# Substitutions in a minibinder against ribosomal RNA small subunit methyltransferase E

Target, ribosomal RNA small subunit methyltransferase E: MQFVYHSHAGEETLHVDVKAYEHLFKVRRIGIGMTLFWRNAVDDILYEYVIESIGKKEALLRLTHPTYAPVFSARSLHVGWSIVDPKIVEKTLPMLNELGVEKMTFFYAEFSQKQFKLDRERMERIVINSSQQCGRSRLMRFEMLPNLKAFLSAYPEATIIDFSERKLTAHDDVRTLVVGPEGGFSDKERAMFDAHRILGLSCSSILRSETAVTAAVSKILA

Starting binder: MTLEELLALAESFEDRKLKRLLLKVLSAADRYERQGGKEDFRKPVEKATTNFLNYAEEYARENQ

Predicted complex (target, then binder):
Amino acid sequence: MQFVYHSHAGEETLHVDVKAYEHLFKVRRIGIGMTLFWRNAVDDILYEYVIESIGKKEALLRLTHPTYAPVFSARSLHVGWSIVDPKIVEKTLPMLNELGVEKMTFFYAEFSQKQFKLDRERMERIVINSSQQCGRSRLMRFEMLPNLKAFLSAYPEATIIDFSERKLTAHDDVRTLVVGPEGGFSDKERAMFDAHRILGLSCSSILRSETAVTAAVSKILA
Amino acid sequence: MTLEELLALAESFEDRKLKRLLLKVLSAADRYERQGGKEDFRKPVEKATTNFLNYAEEYARENQ
Repeated sequence: MQFVYHSHAGEETLHVDVKAYEHLFKVRRIGIGMTLFWRNAVDDILYEYVIESIGKKEALLRLTHPTYAPVFSARSLHVGWSIVDPKIVEKTLPMLNELGVEKMTFFYAEFSQKQFKLDRERMERIVINSSQQCGRSRLMRFEMLPNLKAFLSAYPEATIIDFSERKLTAHDDVRTLVVGPEGGFSDKERAMFDAHRILGLSCSSILRSETAVTAAVSKILA
Repeated sequence: MTLEELLALAESFEDRKLKRLLLKVLSAADRYERQGGKEDFRKPVEKATTNFLNYAEEYARENQ
């Protein structure tokens, strides 16, 4: 179910800034006595509010019904993704959010371009907006690590998505996976992997990094 | 008590705040269990439980 995000959703009276929520009041023309569903995206509760008053700067909403309505994947998946073009990352995040990725960790691989800088605040806004549309009840978490070595030290159980005769299947117990940049992992980086943790994708064509991450995630979560 | 039984109890409450507070316990407990009982997820369960019990005591006194 679609919802409106507000960090204070769950309070008996919700104070909503009219300017910040202009889409609701001006475009959708939501008025006094109408109800909407809200989430804070932390507690899995879907909050129904009725609009009690609409002032010039602030609308007041009254809580009418809280419902326990978790919307998240049955499997928990953590994705390590080597930094690629920020525009590509931002375009891909809504798809990974819909698929139910719990946590994204970004790091610079040897073949990542060092000038690429990810904007955490913008990525958080993107997943909030995505969640409002798809109904996901808990926000995806973000982490930054400096390089592959740091990632593997923190997550030694990670499955590496790279060329391999062994292919990833839905039955693999994968809880953390890692995907390289467009140029893949270097020979030095590949030397860090346990060979039995490297799984390939069954595609006959060469995949862009964002295609590889989406395909791998889909195999596990969808 | 199972999550299903606890949910049924929460849905039985007429008081919205009592219901909301018990639902927060449910949500925190479900997350704690799905995360394998990790310590970072235990504290939110304890906080939600304390908040619920404190209000439930007050509610019970007022509706004796």

All structures and outcomes here were computed from a structural model, so they are plausible predictions that no measurement has verified.

## 1. R to V at position 16

With R to V at position 16, in the binder's second helix, the target was predicted to be held more tightly. The arginine had formed a salt bridge with target E12 and a hydrogen bond to the backbone of target L63. Valine gave up both but still rested against target L63 and T64, suggesting that compact nonpolar packing mattered more here than charge pairing. This mutant became the baseline.

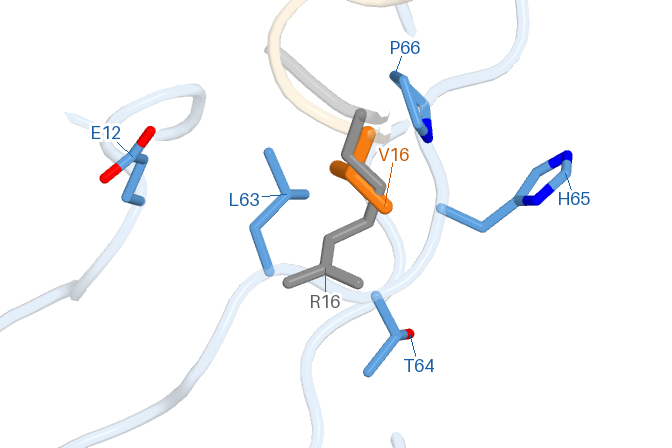
R to V at position 16 near target E12 and L63 to P66, with the old side chain gray, the new one orange and target residues blue. Here and below, any dashes link polar atoms that lie close in one sampled model; only those that persist from model to model count as bonds in the text.

## 2. R to M at position 31

When the binder took on R to M at position 31, farther along helix 2, predicted binding was essentially unchanged. Methionine kept the packing against target R138 and removed a positive charge beside it, but lost a hydrogen bond to the backbone of target V42. Those effects may have cancelled out. The baseline kept R31.

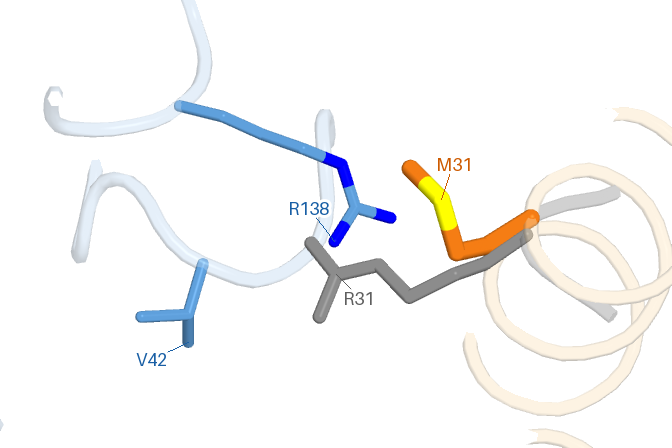
R to M at position 31, with target V42 and R138.

## 3. L to I at position 26

In the model, the form with L to I at position 26 performed on a par with the baseline. Both isomers lay against target Y68 from helix 2. Binder L7 also reached that ring, while binder R31 lost its bond to target V42. With no net benefit, the substitution was left out.

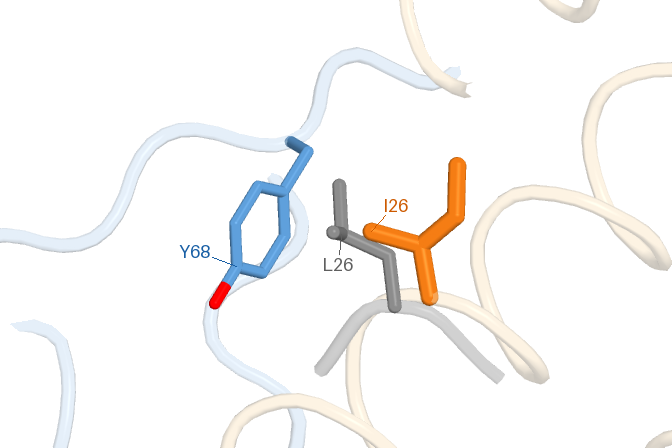
L to I at position 26, beside target Y68.

## 4. V to A at position 16

With V to A at position 16, predicted engagement of the target waned sharply. The binder could no longer be placed reliably, so there were no new contacts to inspect. Alanine was probably too small to cover target L63 and T64 as valine had. V16 stayed.

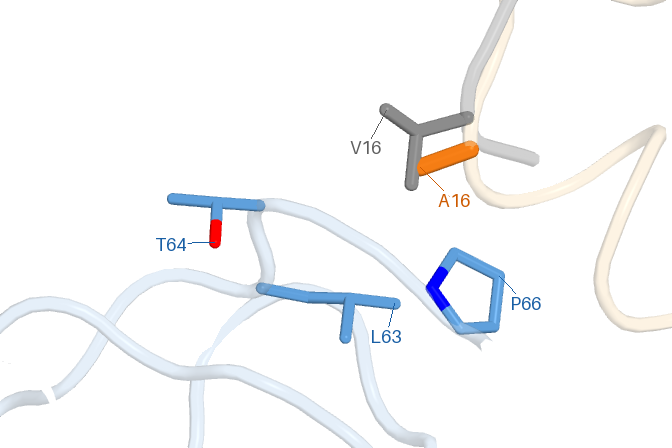
V to A at position 16, with target L63, T64 and P66.

## 5. R to Y at position 31

With R to Y at position 31, the binder was expected to grip the target more tightly. Tyrosine stayed against target R138 without the like-charge repulsion, and traded the hydrogen bond to target V42 for one to target E102. Nearby, binder S27 shifted its hydrogen bonding from target D43 to D44 and R138.

Since methionine had removed the same charge without benefit, the ring or its hydroxyl likely made the difference. Y31 joined V16 in the baseline.

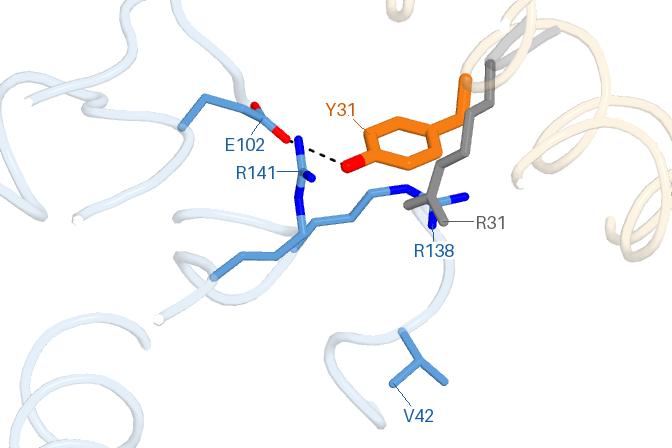
R to Y at position 31, among target V42, E102, R138 and R141.

## 6. L to S at position 23

Giving the binder L to S at position 23 resulted in a large predicted loss of binding. From the middle of helix 2, leucine had spanned target I45, P66 and T67, whereas serine reached only I45. A short polar side chain apparently left too much of this patch uncovered, and L23 was retained.

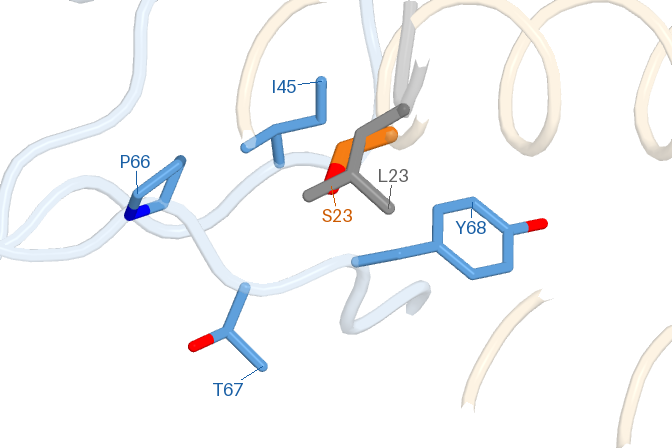
L to S at position 23, facing target I45, P66, T67 and Y68.

## 7. L to Q at position 23

Against the target, the form with L to Q at position 23 was predicted to perform worse than the baseline. Glutamine touched all of leucine's partners, added target Y68 and hydrogen-bonded to the backbone of target P66. Its length may explain why it cost less than serine, but the extra contacts probably could not repay the burial of a polar amide. Leucine stayed.

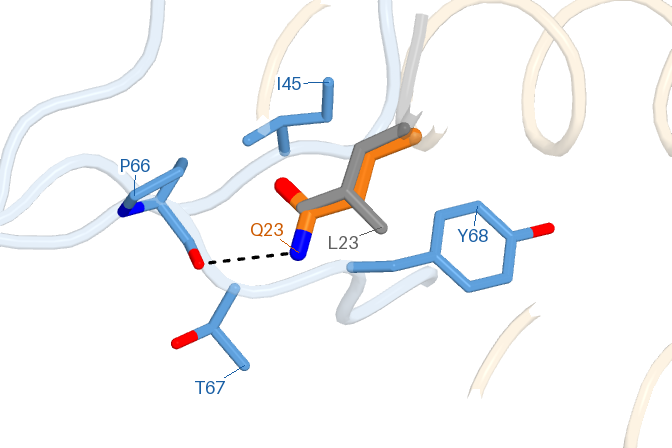
L to Q at position 23, with target I45, P66, T67 and Y68.

## 8. R to F at position 20

Modelled engagement weakened with R to F at position 20, on helix 2. Phenylalanine remained against target G10 and Y47, but lost arginine's hydrogen bond to the G10 backbone and its contact with target P66. The rigid ring may have fitted this space less easily than a flexible chain. The mutant was set aside.

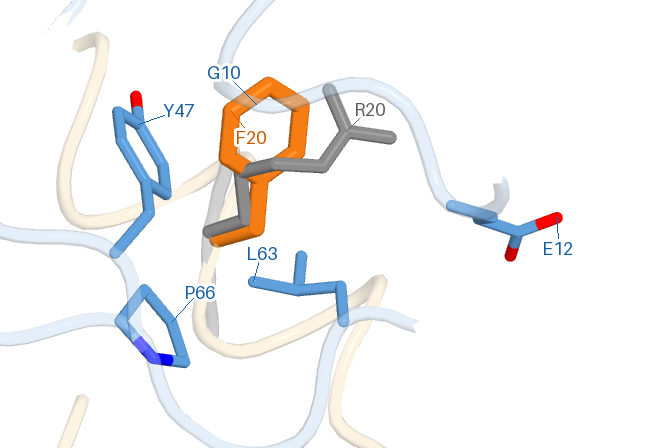
R to F at position 20, near target G10, E12, Y47, L63 and P66.

## 9. L to A at position 7

With L to A at position 7, the computed hold on the target was weaker. Leucine had reached from helix 1 to target Y68, while alanine made no lasting contact with the target. This suggested that helix 1 supplied useful hydrophobic cover for the ring. L7 was kept.

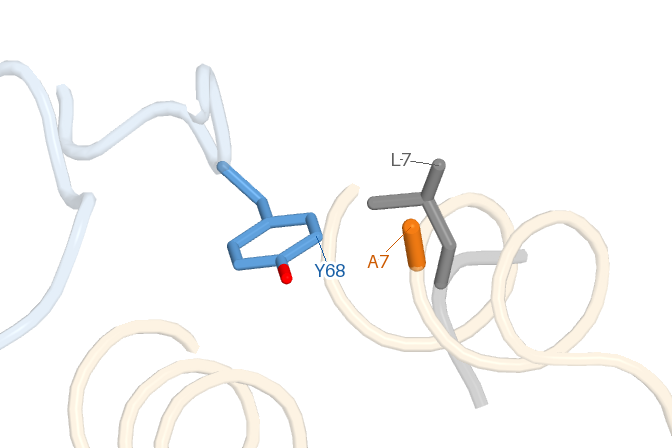
L to A at position 7, with target Y68.

## 10. K to L at position 19

When the binder took on K to L at position 19, predicted binding fell steeply. Both side chains met target P66 from helix 2, so the local contacts did not explain the drop. Farther away, binder Q35 lost its hydrogen bonds to target E102 and R141, though their part in the result was unclear. The baseline retained K19.

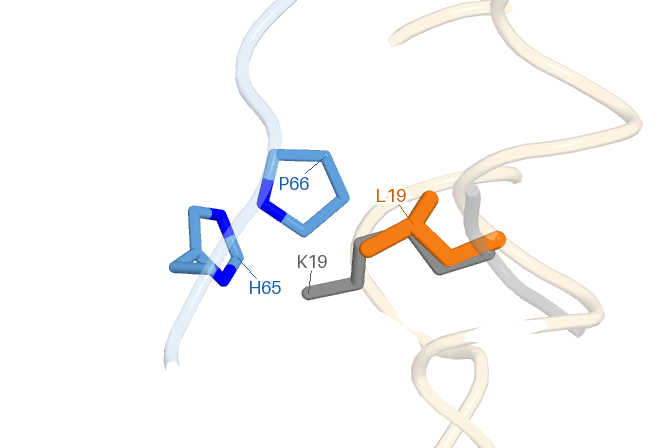
K to L at position 19, beside target H65 and P66.

## 11. L to M at position 26

The form with L to M at position 26 fared worse than the baseline in the model and was dropped. Methionine leaned on target Y68 just as leucine had, leaving no obvious cause in the contacts. Given that isoleucine had been tolerated, a branched side chain may have suited the ring better than a more flexible one.

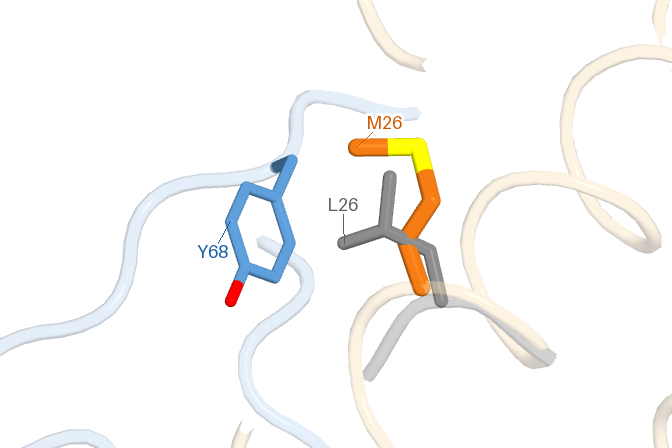
L to M at position 26, next to target Y68.

## 12. K to M at position 24

Predicted engagement persisted almost unchanged with K to M at position 24, in helix 2. The salt bridge to target D43 disappeared, but packing against target I45 survived, hinting that lysine's hydrocarbon stem did much of the work. Binder R20 also gained a hydrogen bond to target Y47, which may have compensated.

Binder Q35 lost the same bonds as in the position 19 mutant, making them an unlikely sole cause of that earlier drop. K24 remained.

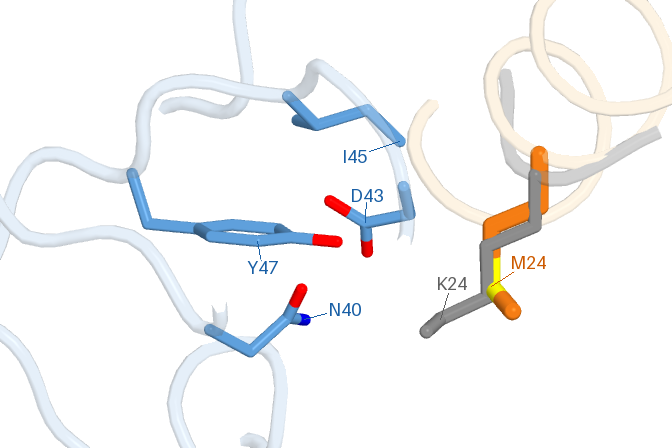
K to M at position 24, among target N40, D43, I45 and Y47.

## 13. S to T at position 27

With S to T at position 27, on helix 2, the target was expected to be held more weakly. Threonine still hydrogen-bonded to target D44 and R138 and added packing against target D43 and I45, but serine's bond to the D44 backbone was gone. The extra methyl group may have nudged the hydroxyl out of place in a tight site. Serine was kept.

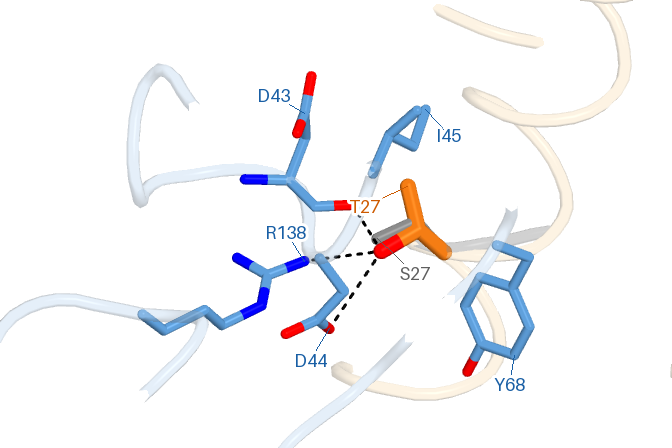
S to T at position 27, with target D43, D44, I45, Y68 and R138.

## 14. L to E at position 23

Introducing L to E at position 23 brought a severe predicted loss of binding, and the model settled on no trustworthy arrangement of the complex. Where leucine had covered target I45, P66 and T67, glutamate would presumably have had to bury a charge, a costlier prospect than burying neutral glutamine. L23 again stayed.

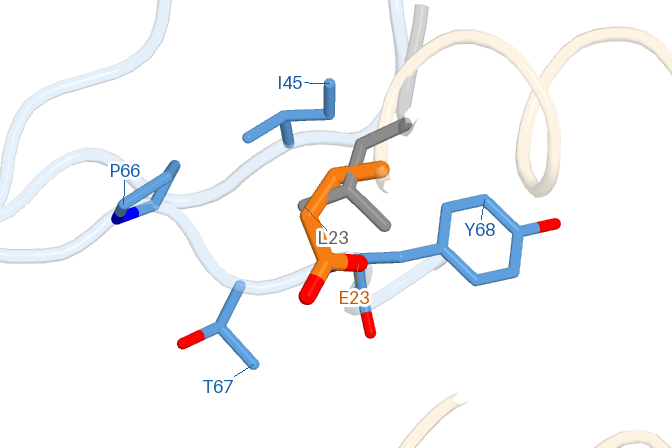
L to E at position 23, near target I45, P66, T67 and Y68.

## 15. R to T at position 20

Against the target, the form with R to T at position 20 was predicted to outperform the baseline. Threonine let go of target G10 and Y47 and touched only P66. Other binder residues made new contacts: K17 met target E12, K24 hydrogen-bonded to target Y47, and F41 settled against target R141.

A small side chain may have let the binder seat itself in a way that neither arginine nor phenylalanine allowed. T20 was carried forward with V16 and Y31.

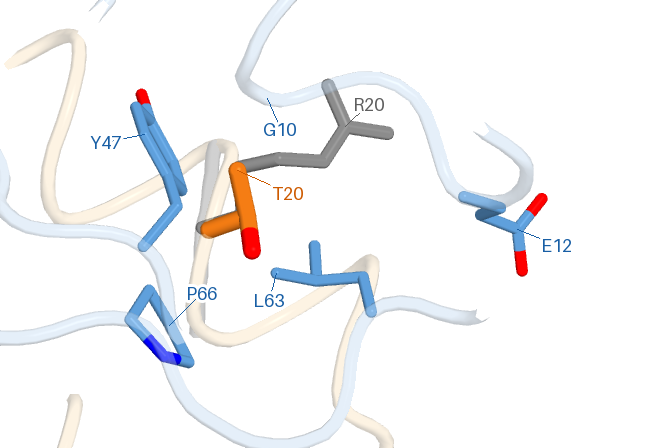
R to T at position 20, with target G10, E12, Y47, L63 and P66.

## 16. F to P at position 41

Computed engagement waned with F to P at position 41, in helix 3. The phenyl ring had lain against target R141, a common pairing of aromatic and arginine side chains, while proline found no consistent partner. Proline could also have disturbed the helix, and the two effects could not be separated. F41 was retained.

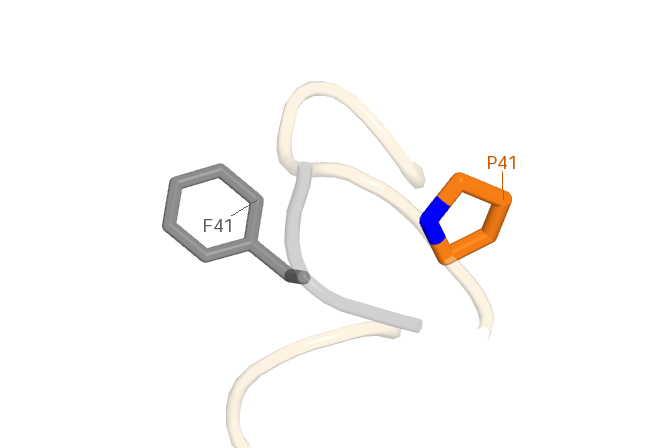
F to P at position 41, with the old binder laid onto the new pose and no target residue close enough to draw.

## 17. S to Y at position 27

With S to Y at position 27, the predicted hold on the target was far weaker. Tyrosine spread across target V42, D43, D44 and Y68 and bonded to the V42 backbone, but lost serine's hydrogen bonds to target D44 and R138. Binder L7, K24 and Y31 also parted from target Y68, I45 and E102, respectively, as though the ring had wedged the surfaces apart. The substitution was not adopted.

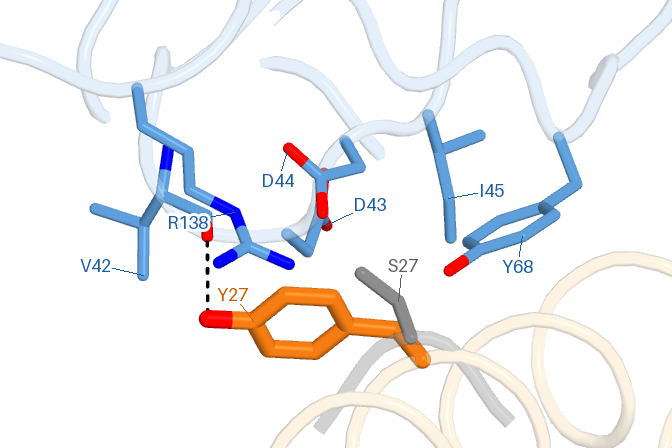
S to Y at position 27, among target V42 to I45, Y68 and R138.

## The best design and what the target favored

The best design combined R to V at position 16, R to T at position 20 and R to Y at position 31. It ranked far above the start in the predictions, with a confidently modelled interface.

Final binder: MTLEELLALAESFEDVKLKTLLLKVLSAADYYERQGGKEDFRKPVEKATTNFLNYAEEYARENQ

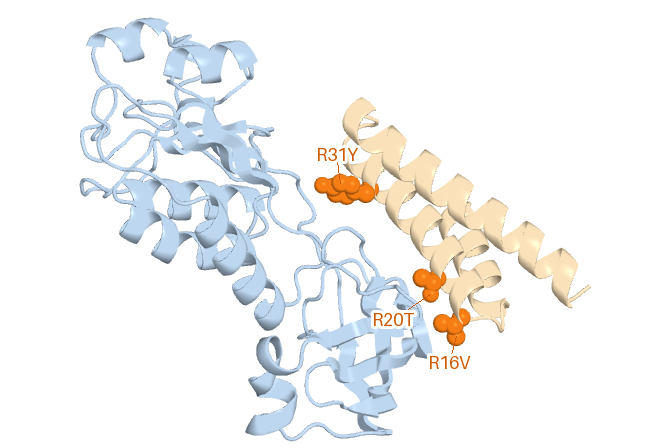
The whole final complex, with the target pale blue, the binder pale orange and side chains that differ from the start as orange spheres.

The predictions favored an interface carried by binder helix 2, with nonpolar side chains of the right size: valine at 16 against target L63 and T64, leucine at 23 across target I45, P66 and T67, and leucine or isoleucine at 26 on target Y68. Beside target P66, they preferred a compact threonine at 20 and, for unclear reasons, lysine over leucine at 19. Position 24 accepted either lysine or methionine against target I45.

Farther along the helix, the model favored a small hydrogen-bonding serine at 27 for target D44 and R138, and a tyrosine at 31 that could lie on R138 while bonding to target E102 and R141. From the flanking helices, binder L7 and F41 added large hydrophobic side chains against target Y68 and R141.

The predictions argued against alanine at 7 or 16, an aromatic ring at 20, polar or charged residues at 23, methionine at 26, added bulk at 27 and proline at 41. Throughout, a side chain's fit and chemistry appeared to matter more than how many target residues it touched.